# Side-chain changes in a nanobody against a putative pre-16S rRNA nuclease

This site on a putative pre-16S rRNA nuclease poses a mixed chemical problem: a binder must cover hydrophobic strand residues while accommodating acidic and basic side chains on the neighboring helices. All structures here are computer models, and the effects on binding are predicted from them rather than measured.

Target sequence: MAGKNLLALDVGERRIGLAMADTSVRIAVPFGWLENNDDIFTKLAETVLRHGIDIIVVGYPRNQSGEPTKQTEFVEQFVNDFSEIELDAELVYQDESLSSVEAERRLGRVKDKGEIDAEAASIILQDYLEVRYADS

Starting nanobody: EVQLVESGGGVVQPGRSLRLSCAASGFTSNYLLMHWVRQAPGKGLEWIGNIYRKGNTRYNPSLKSLVTISRDDSTNTLYLQMNSLRAEDTAIYYCARTEEDDEYPGYLYLSWGKGTLVTVSS

In silico complex, binder last:
Amino acid sequence: MAGKNLLALDVGERRIGLAMADTSVRIAVPFGWLENNDDIFTKLAETVLRHGIDIIVVGYPRNQSGEPTKQTEFVEQFVNDFSEIELDAELVYQDESLSSVEAERRLGRVKDKGEIDAEAASIILQDYLEVRYADS
Amino acid sequence: EVQLVESGGGVVQPGRSLRLSCAASGFTSNYLLMHWVRQAPGKGLEWIGNIYRKGNTRYNPSLKSLVTISRDDSTNTLYLQMNSLRAEDTAIYYCARTEEDDEYPGYLYLSWGKGTLVTVSS
């Protein structure tokens, strides 16, 4: 019947890439990026509420061996802090590998760090959709 | 506030090409990317593609060979070129922009146009 609205986050120390999807369409679309500053949780909460987000998909970085890194710890702390805001949306992780490399490959010669982050978020979200909603 | 107005829709024969335009007016300084989206009769919204401020484009894989998105910064106009049109391409076509609020930096939202109808019919 009705699909669910998804928001993906590519969490970095300086910026957060954003992408959106609707499970009935199952195509991840880059949405933009935000600076990761003191206001970030307020801005994300407003995004979740205004766009009726049901599931927040957070990229979970690992090294090439599949092991957690210091960036993984940063993301986990970010999610722990964000989850203290009581939103109706479910927070889930999606393992990410090389999403920034693939994003840079897609974006040609002229690159902006925010645009790379938005594209990386769309890759994370597309992978999530294909794992959870393939053949649906 | 930005206002987005699509144009170029109409009735076209299958196999033909059509170029849609989206003109932006009003306050336009802080956007992150622009999108084309369509809605066929009785169906949900379908994302066609986007163009980033640096000019890179990304497309819905099912439409990639049929569409091209471009932009003219001097006129604040976004274009959608559609080729080899089919009856299933009949839809209302919308442009959208991811905007950043001037008064509340970091607050993002979508601005939408009213849409332009494309009917592919013999």
């Amino acid at each position: 019947m009705a699909g669910k609205n998804l928001l993906a986050l590519d969490v970095g120390e300086r910026r957060i890439g954003l992408a959106m999807a609707d499970t009935s369409v199952r195509i991840a679309v880059p949405f933009g990026w935000l600076e990761n500053n003191d206001d970030i949780f307020t801005k994300l909460a407003e995004t979740v509420l205004r766009h009726g987000i049901d599931i927040i998909v957070v990229g979970y970085p690992r090294n090439q061996s599949g092991e957690p890194t210091k960036q993984t710890e940063f993301v986990e702390q970010f999610v722990n802090d964000f989850s203290e805001i009581e939103l109706d949306a479910e927070l889930v992780y999606q393992d990410e590998s090389l999403s920034s490399v693939e994003a840079e490959r897609r974006l040609g010669r002229v690159k902006d760090k925010g645009e790379i982050d938005a594209e990386a978020a769309s890759i994370i979200l597309q992978d999530y959709l294909e794992v959870r909603y393939a053949d649906s | 506030e930005v206002q987005l107005v699509e144009s170029g829709g109409g009735v076209v024969q299958p196999g033909r090409s059509l170029r849609l335009s989206c003109a932006a007016s009003g306050f336009t300084s802080n956007y992150l990317l622009m999108h084309w989206v369509r809605q066929a009769p009785g169906k949900g919204l379908e994302w066609i593609g986007n163009i980033y401020r640096k000019g890179n484009t990304r497309y819905n894989p099912s439409l990639k060979s049929l569409v091209t998105i471009s932009r003219d910064d001097s006129t604040n106009t976004l274009y959608l070129q559609m080729n080899s049109l089919r009856a299933e391409d009949t839809a209302i076509y919308y442009c959208a922009r991811t905007e950043e609020d001037d008064e509340y930096p970091g607050y993002l939202y979508l601005s939408w146009g009213k849409g332009t109808l494309v009917t592919v019919s013999s």

Numbering is sequential along each chain, with no antibody scheme. Each trial changes the incumbent, the best nanobody so far.

## Trial 1: Tyr52→Ile/Pro105→Gln

In CDR2, Tyr52 rests against target Pro30, Leu107 and Glu115 and hydrogen-bonds to Glu119. CDR3's Pro105 grazes target Lys43. The variant is predicted to bind much more weakly, with no reliable placement. Losing tyrosine's ring and hydroxyl is a plausible cause, though the proline change could contribute.

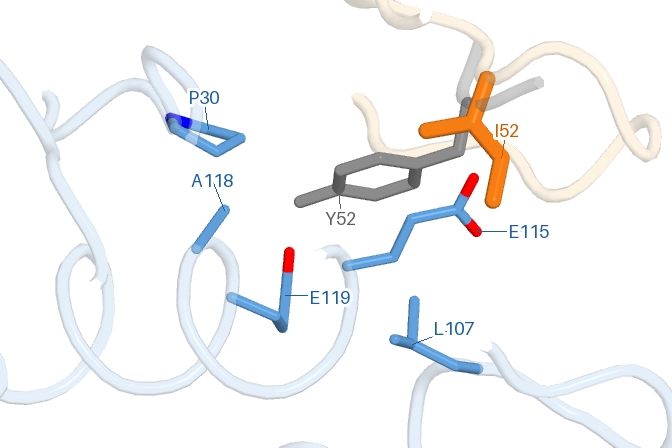
Tyr52→Ile is overlaid on the earlier pose near target Pro30, Leu107 and Glu119, with the old side chain gray, the new orange and target residues blue. Dashes in these pictures mark polar contacts in a single prediction; the text follows the consensus of the predictions, so the two can differ.

## Trial 2: Leu32→Tyr/Leu33→Ile/Lys54→Ser

CDR1's Leu32 covers target Gly32 and Trp33, and Leu33 meets target Pro30. CDR2's Lys54 lies along target Val110, Asp112 and Glu115, its backbone hydrogen-bonding to the last. The model predicts far weaker binding and cannot settle on a pose. Tyrosine may be too bulky at position 32.

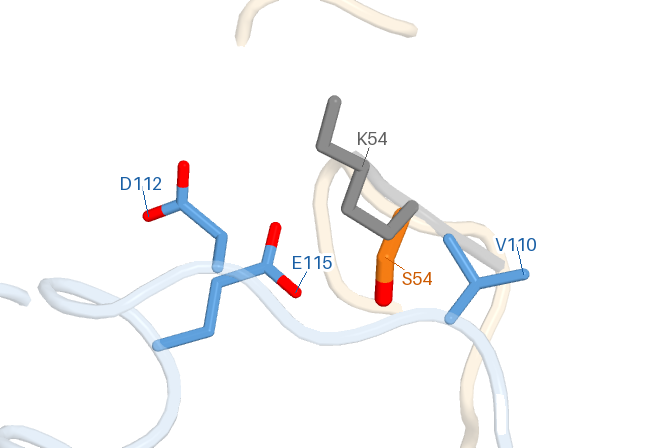
Lys54→Ser is superimposed on the earlier pose beside target Val110, Asp112 and Glu115.

## Trial 3: Arg58→Ile/Gly106→Asp/Tyr107→Trp

CDR2's Arg58 salt-bridges target Glu119 and hydrogen-bonds to the target's Ala28 backbone, although positive target Arg106 is nearby. In CDR3, Gly106 skims target Leu34 and Lys43, while Tyr107 leans on target Glu46 and Arg50. This combination is expected to bind much more weakly. No dependable complex emerges, perhaps because isoleucine cannot replace arginine's polar contacts.

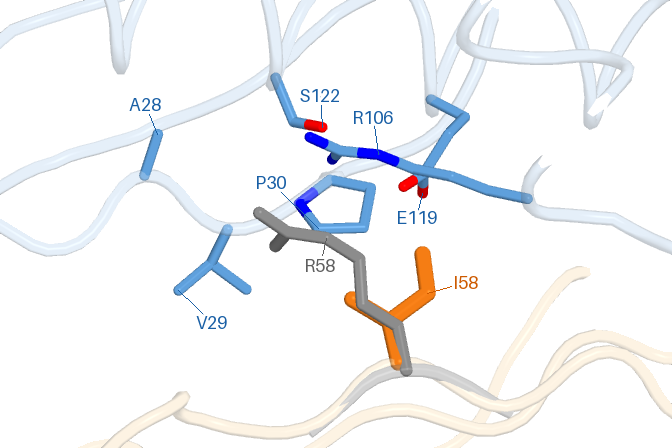
Arg58→Ile appears on the earlier pose with target Ala28, Arg106 and Glu119.

## Trial 4: Leu32→His/Asn56→Ile/Gly106→Arg

CDR2's Asn56 touches target Leu107 and hydrogen-bonds to the target's Val110 backbone. Leu32 meets target Trp33, and Gly106 lies near target Lys43. Predicted binding falls sharply, leaving the geometry uncertain. Poorer hydrophobic packing, a lost hydrogen bond and repulsion from the lysine are all candidates.

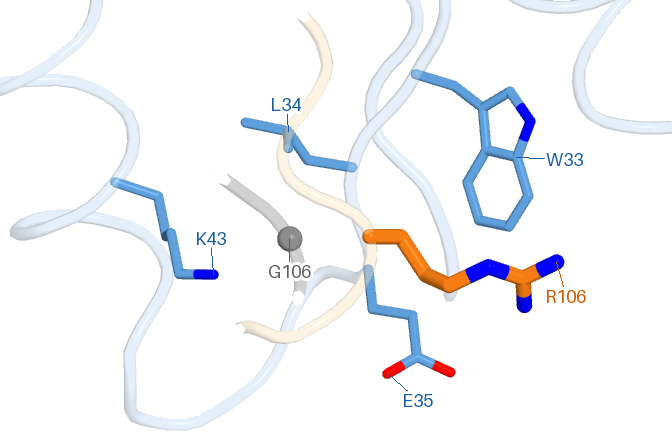
Gly106→Arg is shown near target Leu34, Glu35 and Lys43.

## Trial 5: Leu32→Tyr/Asn56→Ser

Leu32 sits over target Gly32 and Trp33, while Asn56 reaches the target's Val110 backbone. With both replaced, the nanobody is predicted to bind far more weakly and has no clear pose. Tyrosine may crowd the strand, or serine may fall short of its partner.

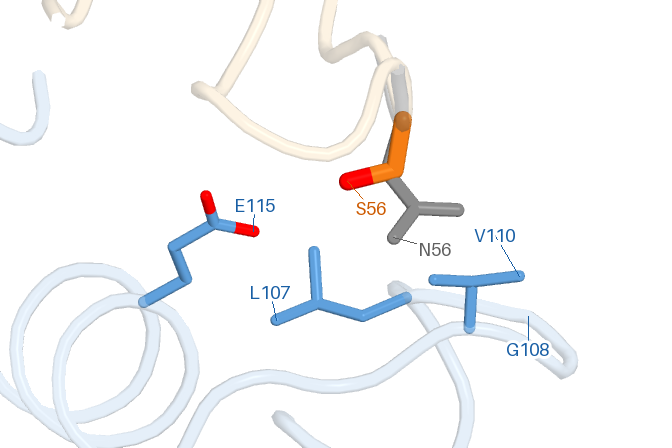
Asn56→Ser is laid onto the earlier pose beside target Leu107 and Val110.

## Trial 6: Leu33→Ile/Asn56→Tyr/Gly106→Tyr

Leu33 contacts target Pro30, Asn56 meets target Leu107 and Val110, and Gly106 brushes target Leu34. Computed binding is much weaker. Without a trustworthy pose, crowding by the added rings is only a guess.

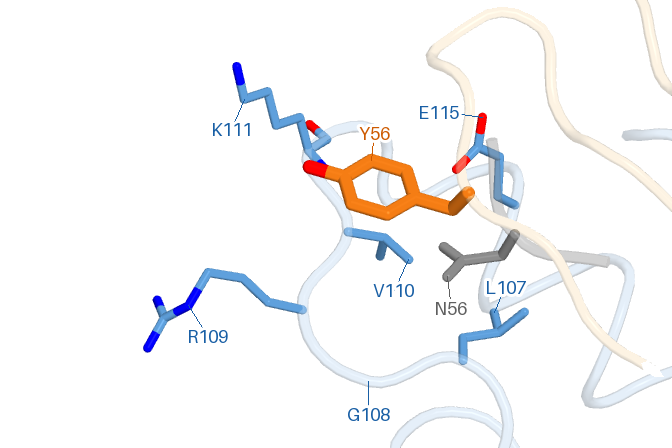
Asn56→Tyr is drawn with target Leu107, Val110 and Glu115.

## Trial 7: Lys54→Ser/Tyr104→Leu/Tyr109→Thr

Lys54 runs along target Val110, Asp112 and Glu115; neither CDR3 tyrosine has a steady target contact. This variant is predicted to bind more tightly and becomes the incumbent.

Ser54 keeps the backbone hydrogen bond to target Glu115 and adds one from its hydroxyl. Leu104 and Thr109 only graze target Arg50 and Phe31, respectively, and Asn56 loses its bond to target Val110. A short donor may suit the glutamate better than flexible lysine does, but no change is isolated, and Ser54 also appears in the weaker-scoring trial 2.

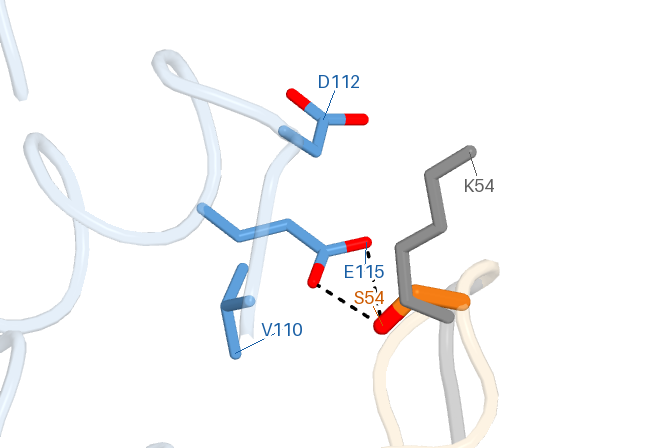
Lys54→Ser is shown among target Val110, Asp112 and Glu115.

## Trial 8: Leu33→Asp/Gly106→Arg/Leu110→Trp

Leu33 and CDR3's Leu110 cover target Pro30 and Phe31, respectively, while Gly106 skims target Lys43. The prediction is much weaker binding, with no settled orientation. Burying aspartate against proline would probably be costly, and either larger replacement could add strain.

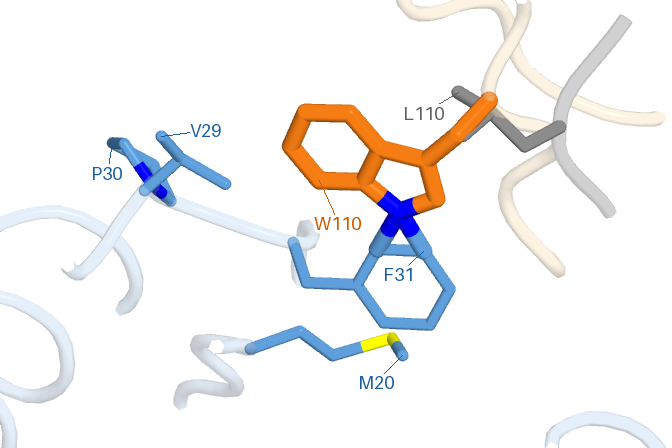
Leu110→Trp appears beside target Met20, Pro30 and Phe31.

## Trial 9: Tyr52→Met/Asn56→Phe

Tyr52 contacts target Leu107 and Glu115 and hydrogen-bonds to Glu119; Asn56 now rests on target Val110. The new design is expected to bind far more weakly and cannot be placed reliably. Both changes remove hydrogen-bond donors, which this acidic patch may need.

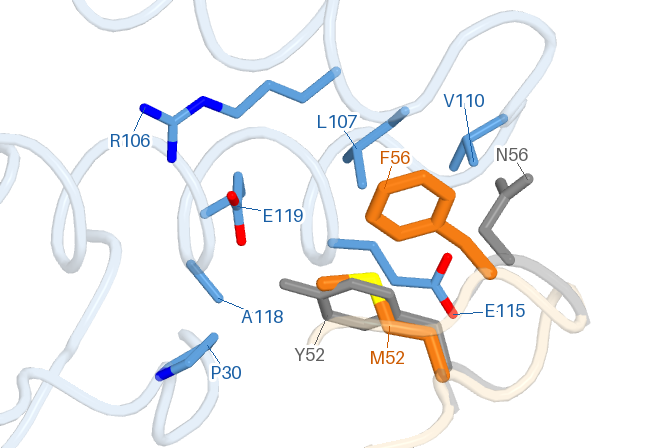
Tyr52→Met/Asn56→Phe is shown with target Leu107, Val110, Glu115 and Glu119.

## Trial 10: Ser54→His/Asp101→Glu

Ser54 hydrogen-bonds to target Glu115, and CDR3's Asp101 just reaches target Arg50. Modelled binding weakens greatly, and the pose is unresolved. Histidine may not fit where the small hydroxyl does, although the longer acid could also matter.

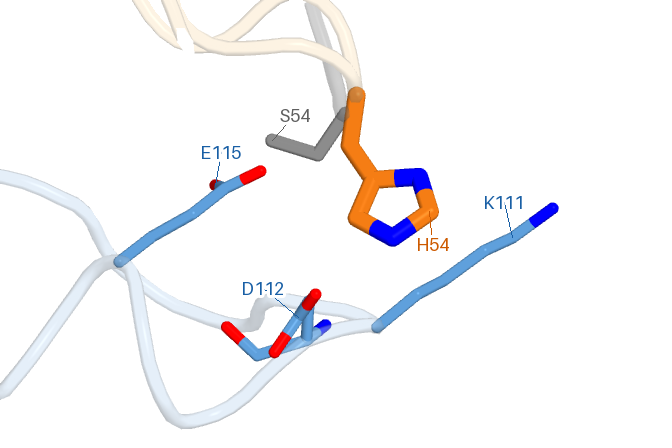
Ser54→His is drawn near target Lys111, Asp112 and Glu115.

## Trial 11: Leu33→Ile/Thr98→Ile

Leu33 touches target Pro30, while CDR3's Thr98 lies against target Phe31 and hydrogen-bonds to its backbone. The resulting nanobody is predicted to bind more tightly, so both changes carry forward.

Ile33 contacts target Pro30 and Phe31, and Ile98 stays against that phenylalanine without the hydrogen bond. Binder His35 now packs against target Val29 and Pro30 and bonds to the latter's backbone. Better coverage of the hydrophobic strand plausibly outweighs the lost bond.

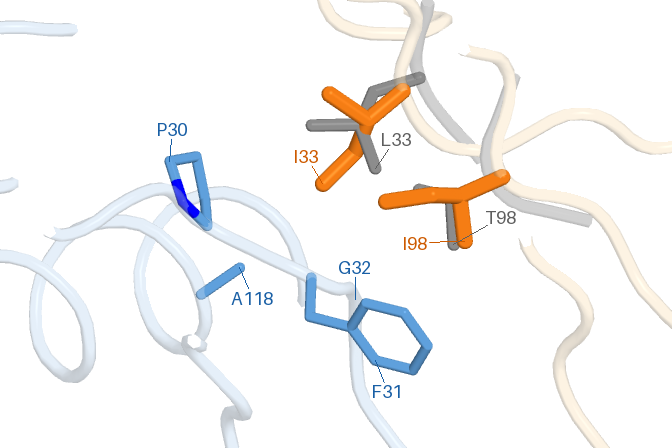
Leu33→Ile/Thr98→Ile appears with target Pro30, Phe31 and Gly32.

## Trial 12: Asn56→Asp/Tyr107→Arg/Leu110→Asn

Asn56 now hydrogen-bonds to the target's Leu107 backbone. Tyr107 spans target Lys43, Glu46 and Arg50, and Leu110 grazes target Phe31 and His51. Predicted affinity drops steeply, with no convincing pose. Repulsion is one possible reason, since aspartate would approach an acidic patch and arginine would meet basic neighbors.

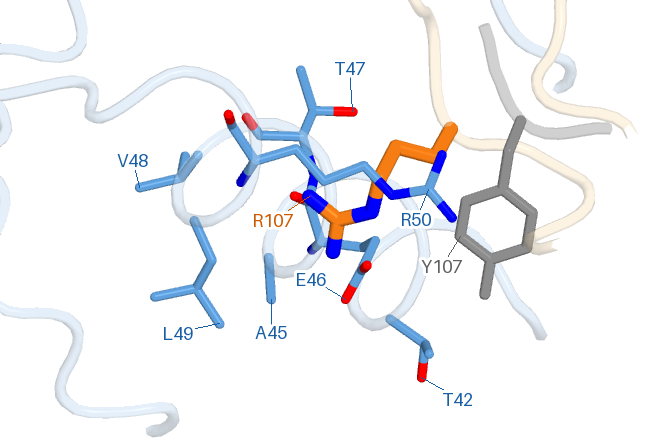
Tyr107→Arg is overlaid on the earlier pose near target Glu46, Thr47 and Arg50.

## Trial 13: Leu32→Val/Ser54→Asp/Arg58→Trp

Leu32 contacts target Trp33, Ser54 bonds to target Glu115, and Arg58 salt-bridges target Glu119. This variant is computed to bind much more weakly.

In a shifted pose, Val32 hardly reaches target Trp33, Asp54 faces the like charge of target Glu115, and Trp58 touches target Glu119 without pairing charges. Binder Arg53 also loses its salt bridge to target Asp112. Poorer charge matching probably contributes.

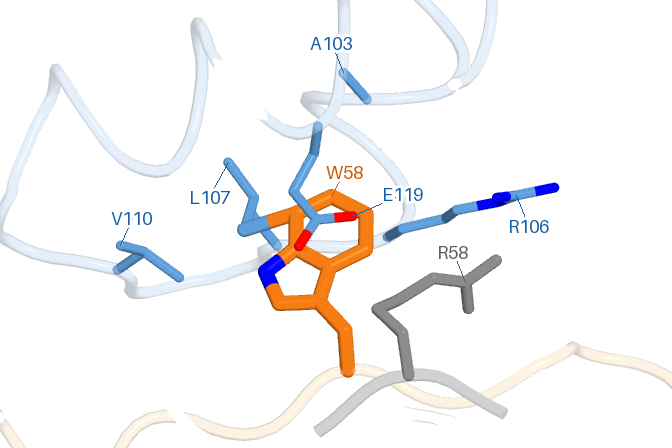
Arg58→Trp is shown beside target Arg106, Leu107 and Glu119.

## Trial 14: Arg53→Tyr/Asn56→Ser/Ile98→Val

CDR2's Arg53 pairs with target Asp112, Asn56 bonds to target Leu107, and Ile98 meets target Phe31. Far weaker binding is predicted. Val98 retains its contact, but Tyr53 and Ser56 merely brush target Glu115, suggesting that the loss arises in CDR2.

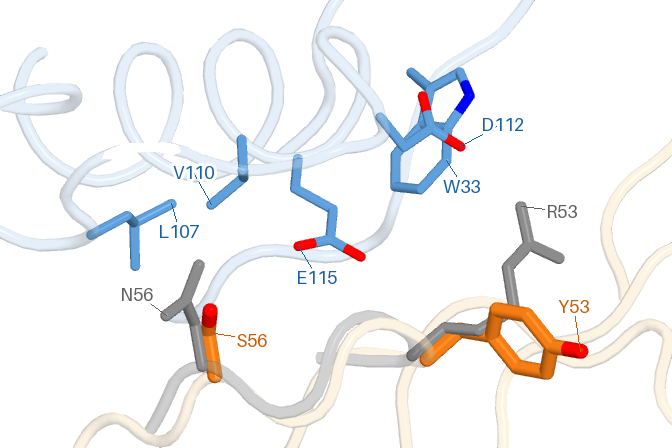
Arg53→Tyr/Asn56→Ser is drawn with target Leu107, Asp112 and Glu115.

## Trial 15: Ile33→Leu/Asp101→Thr/Leu110→Arg

Ile33 covers target Pro30 and Phe31, Asp101 salt-bridges target Arg50, and Leu110 skims target Phe31 and His51. Predicted to bind more tightly, this design becomes the incumbent.

Leu33 keeps only target Pro30, Thr101 has no steady partner, and Arg110 lies against target Phe31. Binder Glu100 gains contact with target Leu34 and a salt bridge to Lys43. Asn56 switches from target Leu107 to Glu115, while Arg53 loses its backbone bond to that glutamate. The new CDR3 contacts may outweigh these losses, but no single change can be credited.

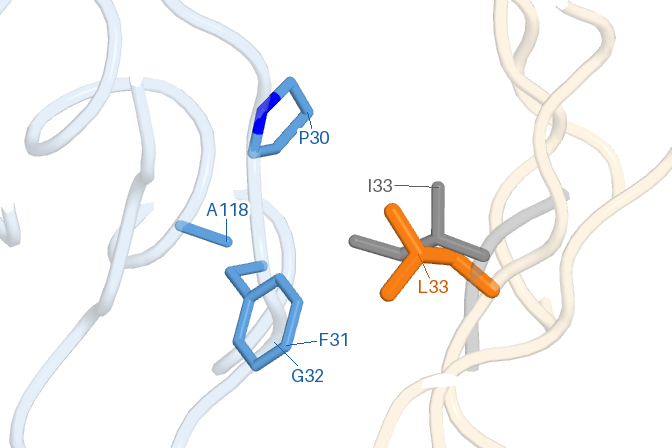
Ile33→Leu appears next to target Pro30 and Phe31.

## Trial 16: Glu100→Lys/Arg110→Leu

Glu100 touches target Leu34 and pairs with Lys43; Arg110 rests on target Phe31. The variant is predicted to bind much more weakly.

The nanobody shifts, with Lys100 bridging to target Asp112 and Glu115 and Leu110 making no steady contact. Binder Leu32, His35 and Arg53 each lose an interaction. The reversed charge may draw CDR3 toward the acidic patch at the expense of the wider interface.

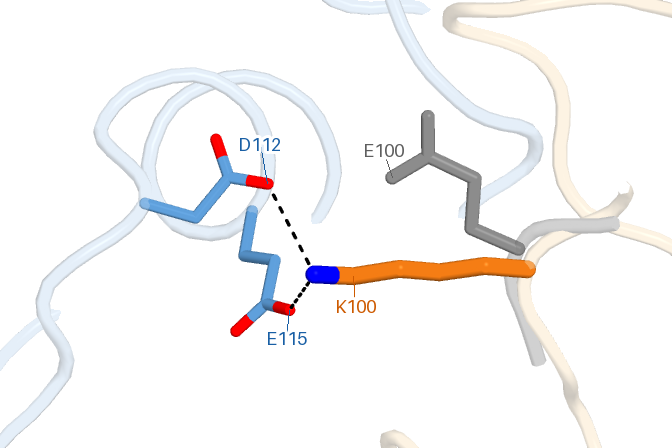
Glu100→Lys is shown near target Asp112 and Glu115, with the old binder laid onto the new pose.

## What the predictions favor

The best design comes from trial 15 and is predicted to bind far more tightly than the start. It carries Lys54→Ser/Thr98→Ile/Asp101→Thr/Tyr104→Leu/Tyr109→Thr/Leu110→Arg.

Final nanobody: EVQLVESGGGVVQPGRSLRLSCAASGFTSNYLLMHWVRQAPGKGLEWIGNIYRSGNTRYNPSLKSLVTISRDDSTNTLYLQMNSLRAEDTAIYYCARIEETDELPGYLTRSWGKGTLVTVSS

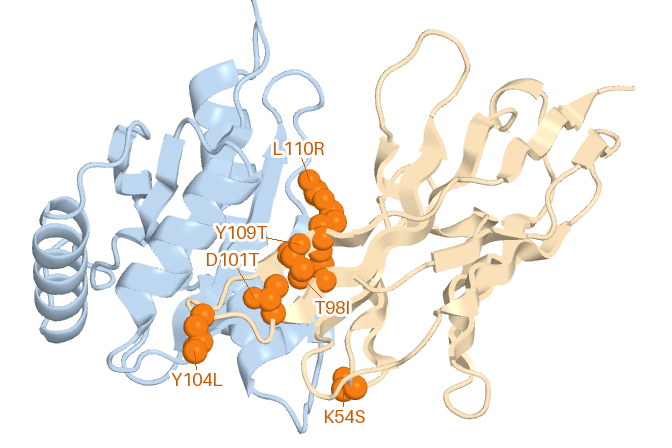
The final complex shows the target in pale blue, the binder in pale orange and side chains differing from the start as orange spheres.

The predictions favor mostly hydrophobic cover over target Val29 through Leu34, supplied by binder Leu32, Leu33, Trp47, Ile98 and Leu108, with His35 bonding to the backbone and Arg110 adding packing. Target Asp112, Glu115 and Glu119 suit donors and positive charges: binder Tyr52, Arg53, a small Ser54, Asn56 and Arg58. On the other flank, an acid at binder position 100 complements target Lys43, and Tyr107 lies along target Glu46 and Arg50.

Because changes come in groups, individual preferences remain inferences. The models disfavor combinations that strip CDR2 of donors, put acids beside the acidic patch or target Pro30, replace binder Leu32, enlarge binder Gly106, or reverse the charge at binder position 100.